An antibody Fv against a RelE/ParE family toxin

The surface covered by this antibody centered on a helix with several acidic side chains and a largely hydrophobic loop after it, flanked by the N-terminal segment and a patch of histidine and aspartate. It belonged to a bacterial RelE/ParE family toxin from a type II toxin-antitoxin system.

The target sequence: MEVLILKVQFFKSETGVEPVRKWLKDELSAEDRKTIGEDIKTLQEGFPIGMPLVRSLGDGLWELRSAISGKRITRILFCHDDDKLLLLHGFIKKRQATPKKEINIAAKRRQVASN

The starting antibody: VH: QVQLQQSDAELVKPGASVKISCKASGYSFNYFQMHWVKQKPEQGLEWIGYILPKNGDAKYNEKFKGKATLTADKSSSTAYMQLNSLTSEDSAVYFCKMNTFSYWGQGTTLTVSS VL: DIVMTQSQKFMSTSLGNRVSVTCKASQNVGKRFAWFQQKPGQSPKTLIYSASYRDSGVPDRFTGSGSGTDFTLTINNVQSEDLAEYFCQQSRYVPLTFGGGTKLEIK

The two are predicted to dock like this:
Amino acid sequence: MEVLILKVQFFKSETGVEPVRKWLKDELSAEDRKTIGEDIKTLQEGFPIGMPLVRSLGDGLWELRSAISGKRITRILFCHDDDKLLLLHGFIKKRQATPKKEINIAAKRRQVASN
Amino acid sequence: QVQLQQSDAELVKPGASVKISCKASGYSFNYFQMHWVKQKPEQGLEWIGYILPKNGDAKYNEKFKGKATLTADKSSSTAYMQLNSLTSEDSAVYFCKMNTFSYWGQGTTLTVSS
Amino acid sequence: DIVMTQSQKFMSTSLGNRVSVTCKASQNVGKRFAWFQQKPGQSPKTLIYSASYRDSGVPDRFTGSGSGTDFTLTINNVQSEDLAEYFCQQSRYVPLTFGGGTKLEIK
């Protein structure tokens, strides 16, 4: 029986779309999804975690940084609420700093989920 | 900064019970598993179990069912492990640990001696 | 129960050398695997989690590799403060299990 402490929940929009789940399926290879899946299990097992795997963005937002094929790093922005990790927004970043646009998307989704 | 402060060493007689404490600070105690590990010098490390303080759910290694009881006090952010019917085989250092690979307490030495 | 085997109980080396500590799991644990360092008289400290991620404050001369059943902790440029016992742990399945340990001595 596997040891998984925290539950993972994908953010779901009011229309029923789960953007992180869709992004994982549509934009990433099966190999890269497996890598990200293992990193999500690491979060479920040991959050809070520090760099290089996880960075705090402040205000209760966090960034999971998964190293995938082609020397790329994916970002999944998430928050921790009670016994859950809520996955808010996923993207592949070409630059070091996380753009404010991506942070704003995650923050907005978090607010919607808390209502 | 996460800190796990364990209670002092215990010297107890066979047949007694002992309750070891682990006071947590620097994180949201309720929402993360507290694990317990036994260490004997020549026998290495053994996982005892964990408790999730939020709801008191505990999972035990079968070897320690009936021996160990895990509890948590949310108001004091303190996890407890009670060991019953002590024998010399229970003499060891006991650690609390946050989750499976995170912060370790400093250890509590238990000596069971007639 | 998953048996974690560290085949070398003792290792001896000199300052500046490279050493490798191995650990074998009796079945596939994926990357649900960690390395701990325990110096004499101290509690264990986490070195590596998820097979290859260094914990905060761990020098980059410590590297973890492997997945599934075969895992390696490599210590480059061994320093005197690396005198310790090194334990592996799997965390994929209950009960969590540890390797028997490898004691590293510095000549």

Structures and binding effects alike were computed, not measured, and could be mistaken. Antibody residues are marked HC or LC for heavy or light chain, unmarked residues are the target's, and numbering runs sequentially along each chain. Each variant was built on and compared with the reference, the best design up to then.

1. HC S102A, LC R32Q and LC L96M had a strongly unfavorable predicted effect on binding. LC Arg32 had formed salt bridges with Glu38 and Glu45, which neutral glutamine could not replace. LC Leu96 had rested on Val3, and HC Ser102 had grazed Gly46. The variant could not be placed reliably, so the lost charge was only a suspect.

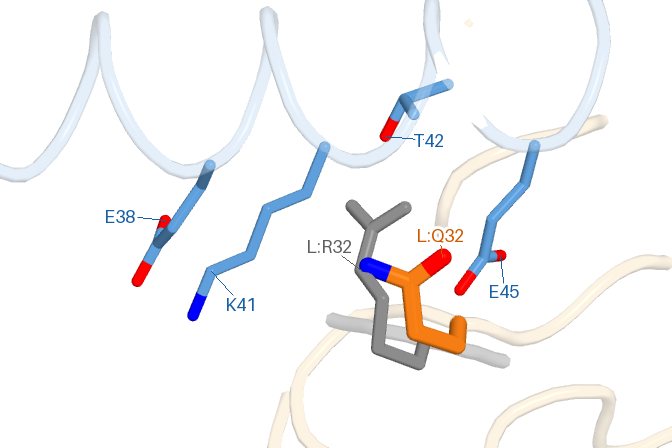
LC R32Q near Glu38, Thr42 and Glu45, with the old side chain gray, the new one orange and target residues blue. Each close-up shows one of several predicted models, with close polar atoms joined by dashes; the discussion ignores those that don't recur across predictions.

2. The variant with HC N99D, LC R32E and LC R54L was predicted to be a far weaker binder than the reference. HC Asn99 had hydrogen-bonded to the Phe47 backbone, while LC Arg54 had hardly reached Pro52. No dependable pose emerged, but a glutamate at LC 32 would plausibly have repelled Glu38 and Glu45.

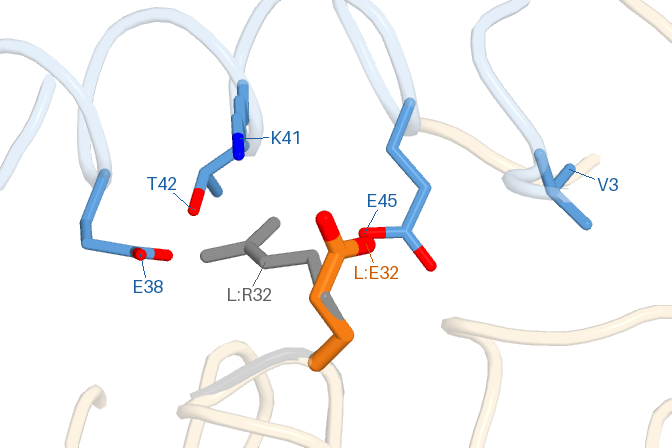
LC R32E laid onto the earlier pose, beside Glu38, Lys41 and Glu45.

3. HC S102T, LC K31R and LC Y53R left the modelled hold on the target tighter. HC Thr102 turned a glancing contact with Gly46 into a hydrogen bond to its backbone. LC Arg53 replaced tyrosine's hydrogen bond to Asp39 with a salt bridge and still lay against Leu53. LC Arg31, like the lysine, only skimmed Glu38. Either new bond might have helped, and all three substitutions entered the reference.

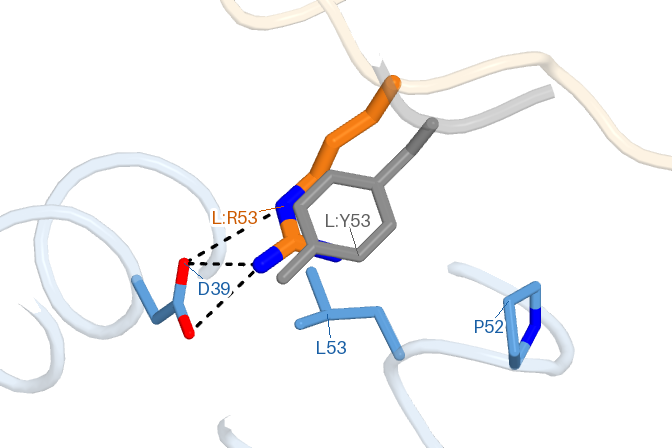
LC Y53R with Asp39, Pro52 and Leu53.

4. The set HC F32M, HC Y50W and HC T100I underperformed the reference in the prediction. HC Met32 kept Pro48 but lost Phe47 and His80, and HC 50 traded a faint contact with Leu4 for one with Val3. HC Ile100, lacking threonine's hydroxyl, gave up a hydrogen bond to Glu45. LC Ser91 lost its bond there too, suggesting that the carboxylate was left short of partners.

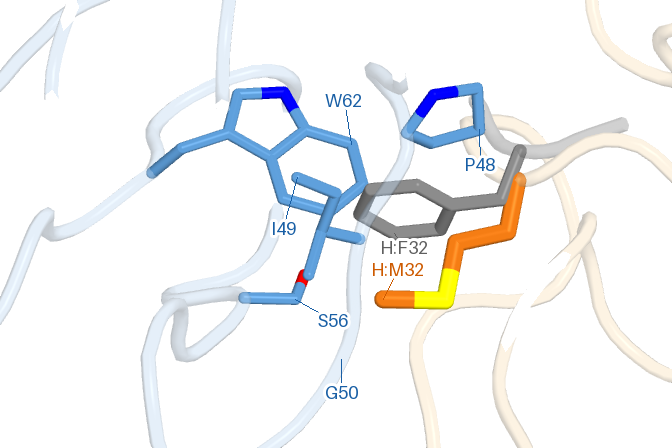
HC F32M near Pro48, Ile49 and Trp62, with the old binder laid onto the new pose.

5. HC T100A, HC T102G and LC R53H brought a large decrease in predicted binding. The threonines had hydrogen-bonded to Glu45 and the Gly46 backbone, and the arginine had paired with Asp39. Removing both hydroxyls and a full positive charge probably cost too much, although there was no trustworthy structure to inspect.

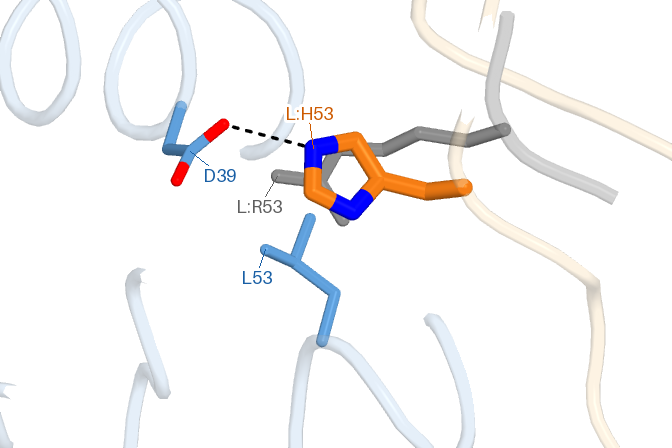
LC R53H with Asp39 and Leu53.

6. After HC F32M, HC K59T and HC N99E, computed binding deteriorated. HC Glu99 lost asparagine's bond to the Phe47 backbone, perhaps because a carboxylate cannot donate hydrogen bonds as an amide can. HC Met32 lay against Pro48 and Trp62, while HC 59 had no lasting contact in either form. The pose shifted, pairing HC Lys54 with Asp81 but taking HC Tyr31 off His80 and Asp82.

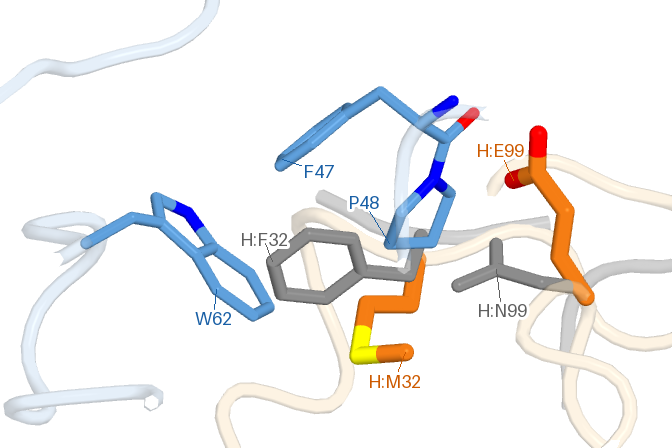
HC F32M and HC N99E near Phe47, Pro48 and Trp62, with the old binder laid onto the new pose.

7. LC R32N, LC R92E and LC Y93S were predicted to be highly unfavorable for binding. LC Arg32 had paired with Glu45, and LC Arg92 with Glu2, against which LC Tyr93 also leaned. No convincing complex was found. Removing two positive charges and adding a negative one opposite these acids was a likely reason.

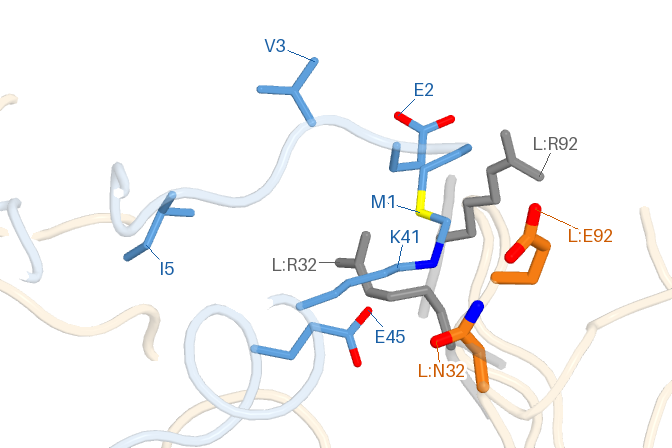
LC R32N and LC R92E with Glu2, Val3 and Glu45.

8. The variant with HC S28A, HC Q33P and LC D55N was a much stronger predicted binder and became the reference. HC Gln33 had hydrogen-bonded to the Leu4 backbone, whereas proline set its nonpolar ring against Ile5. HC Tyr50 and HC Leu52 joined it there, and HC Asn99 gained contact with Glu45. HC Ala28 only brushed His80, and LC 55 remained without a stable contact. The hydrophobic cluster around Ile5 seemed the best explanation, though proline was never tested alone.

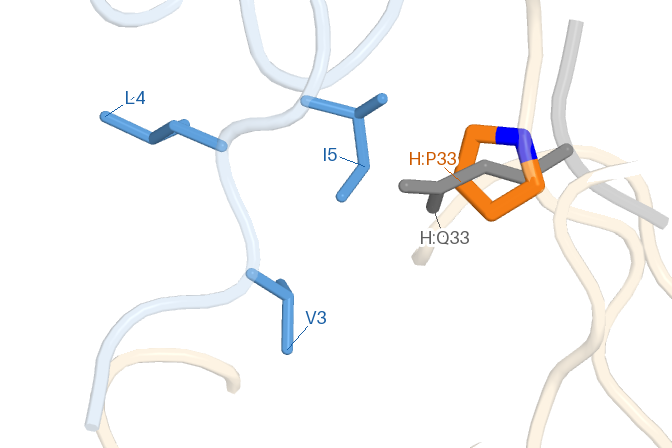
HC Q33P with Val3, Leu4 and Ile5.

9. HC Y27W and LC Y49D left the expected grip much looser, with no credible pose. HC Tyr27 had only just reached Pro48, but LC Tyr49, a framework residue, had covered Thr42, Ile49 and Leu53. A short, charged aspartate presumably suited that mostly nonpolar patch poorly, though the bulkier tryptophan might also have interfered.

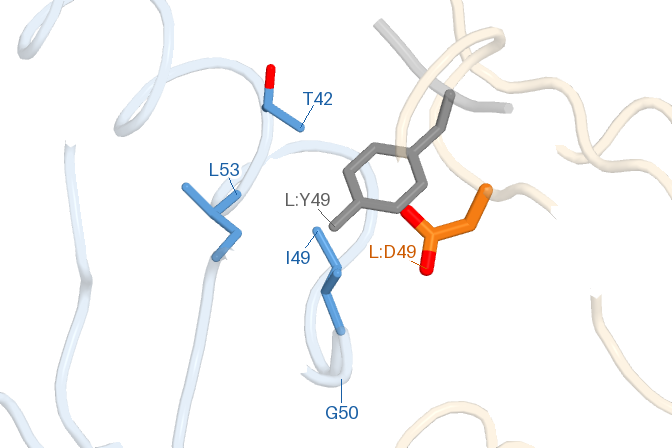
LC Y49D with Thr42, Ile49 and Leu53.

10. HC Y50L, HC T100N and LC S91N fell far short of the reference in predicted binding. HC Leu50 lost tyrosine's contact with Ile5, and HC Leu52 came away as well. HC Thr100 and LC Ser91 had both hydrogen-bonded to Glu45; now HC Asn100 bonded to its backbone, and LC Asn91 merely grazed Val3. Asparagine, though polar, apparently did not reproduce the geometry of those small hydroxyl side chains.

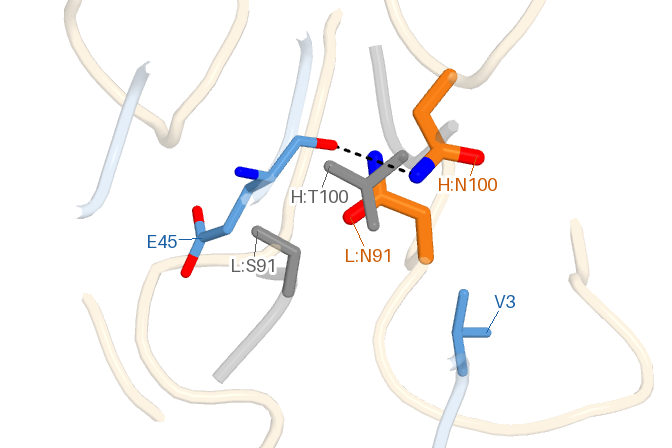
HC T100N and LC S91N with Val3 and Glu45.

11. HC N99W and LC Y49T produced a steep decrease in computed binding. HC Asn99 had bonded to the backbones of Gly46 and Phe47, a fit that tryptophan was unlikely to copy. Threonine at LC 49 probably could not span Thr42, Ile49 and Leu53 as the ring had. The variant's placement was too uncertain to check either idea.

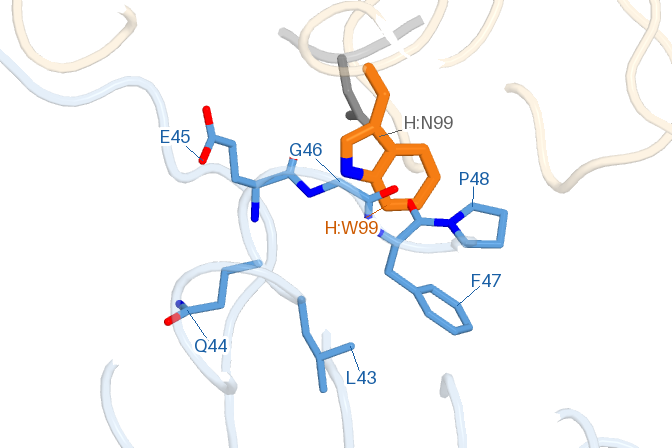
HC N99W laid onto the earlier pose, beside Glu45, Gly46 and Phe47.

12. With HC Y31F and LC S91G, predicted binding worsened. Each substitution removed a hydroxyl. HC Phe31 still lay against His80 and Asp82 but lost the hydrogen bond to Asp82, and LC Gly91 lost the one to Glu45. HC Pro33 and HC Tyr50 also left Ile5. New bonds from LC Arg32 to the Val3 backbone and from LC Arg53 to Thr42 apparently did not compensate.

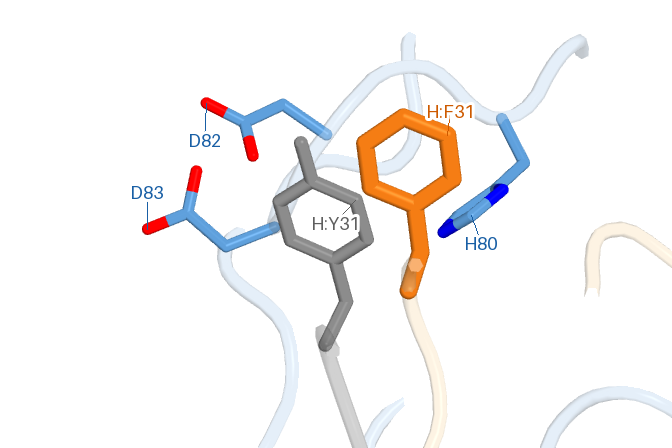
HC Y31F with His80, Asp82 and Asp83.

13. HC P33K, HC N99L and LC R53F had a very unfavorable effect on modelled binding. They put a charge where proline had met Ile5, removed the amide beside Gly46 and Phe47, and took away the salt-bridge partner of Asp39. Without a reliable complex, the contacts could not show which mattered most.

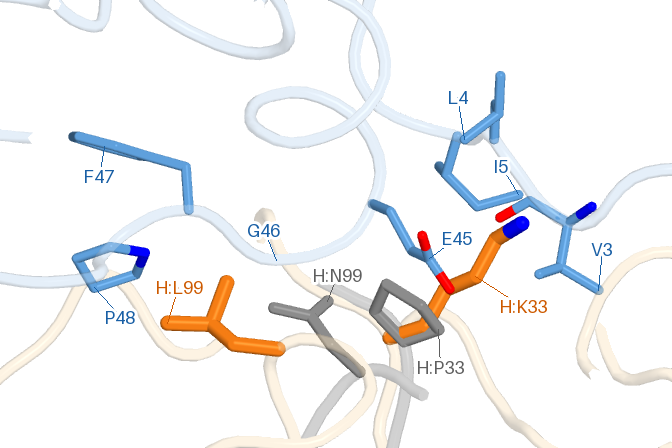
HC N99L and HC P33K laid onto the earlier pose, near Ile5, Gly46 and Phe47.

14. The variant with HC F32V, HC N99M and LC R53K was expected to be a much weaker binder. LC Lys53 preserved the salt bridge to Asp39. However, HC Val32 kept only Pro48 among phenylalanine's partners, and HC Met99 exchanged the bonds to Gly46 and Phe47 for contact with Val3. The cluster around Ile5 also let go, so the heavy-chain changes seemed the likelier cause.

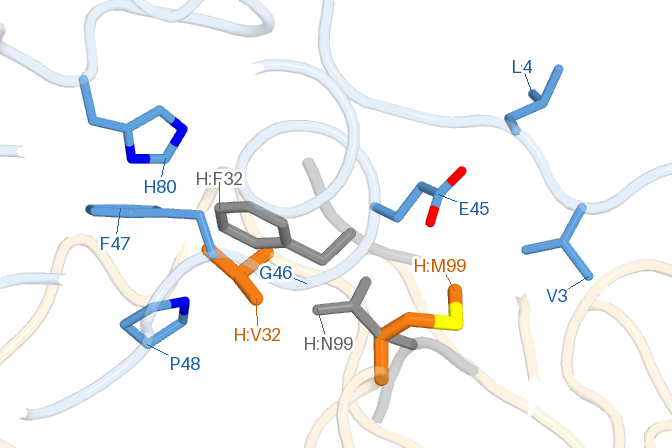
HC N99M and HC F32V with Val3, Gly46, Phe47 and Pro48.

15. HC F32L and LC R53Y left the predicted hold tighter, and both were kept. HC Leu32 retained Leu6 but gave up Phe47, Pro48 and His80. The restored LC Tyr53 replaced the salt bridge with a hydrogen bond to Asp39 and lay against both Asp39 and Leu53. Elsewhere, LC Val94 settled against Met1, and HC Tyr31 left His80. These mixed changes did not clearly explain the gain.

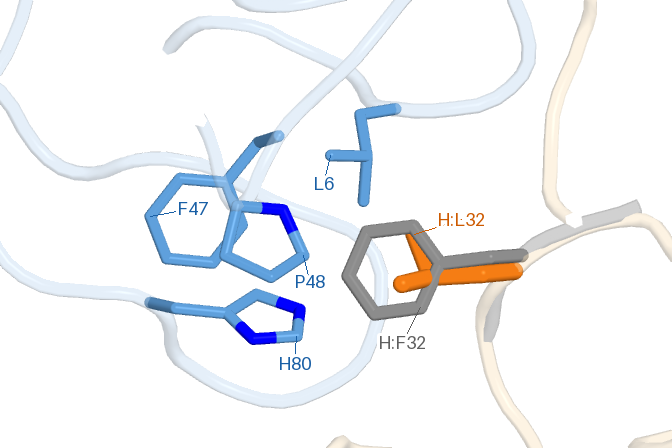
HC F32L with Leu6, Phe47, Pro48 and His80.

That variant was the best overall, with a confidently modelled interface and far better predicted binding than the start. It carried HC S28A, HC F32L, HC Q33P, HC S102T, LC K31R and LC D55N.

Its sequence: VH: QVQLQQSDAELVKPGASVKISCKASGYAFNYLPMHWVKQKPEQGLEWIGYILPKNGDAKYNEKFKGKATLTADKSSSTAYMQLNSLTSEDSAVYFCKMNTFTYWGQGTTLTVSS VL: DIVMTQSQKFMSTSLGNRVSVTCKASQNVGRRFAWFQQKPGQSPKTLIYSASYRNSGVPDRFTGSGSGTDFTLTINNVQSEDLAEYFCQQSRYVPLTFGGGTKLEIK

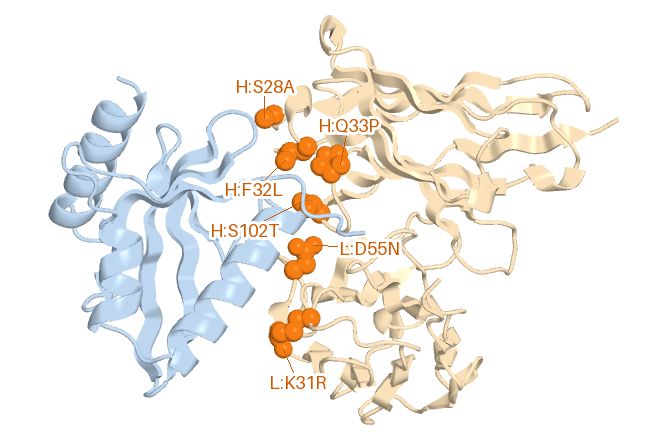
The final complex, with the target pale blue, the binder pale orange and side chains that differ from the start as orange spheres.

So what did this target want? Since substitutions always came in groups, the answer for any one position remained an inference. At the acidic helix, the predictions favored arginine at LC 32, bridging Glu38 and Glu45, and small hydroxyl side chains at HC 100 and LC 91, also serving Glu45. For the backbone around Gly46 and Phe47, they favored compact hydrogen-bonding residues, HC Asn99 and HC Thr102.

The nonpolar patches were best served by HC Pro33, HC Tyr50 and HC Leu52 around Ile5, and by LC Tyr49 across Ile49 and Leu53. HC Tyr31 supplied a hydroxyl for Asp82. There was some latitude at LC 53, where tyrosine or arginine engaged Asp39, and at HC 32, where leucine or phenylalanine appeared in improved designs.

The predictions disfavored variants that put acids opposite the target's acids or hydrophobic loop, stripped Glu45 of its partners, replaced HC Asn99, or opened the cluster around Ile5.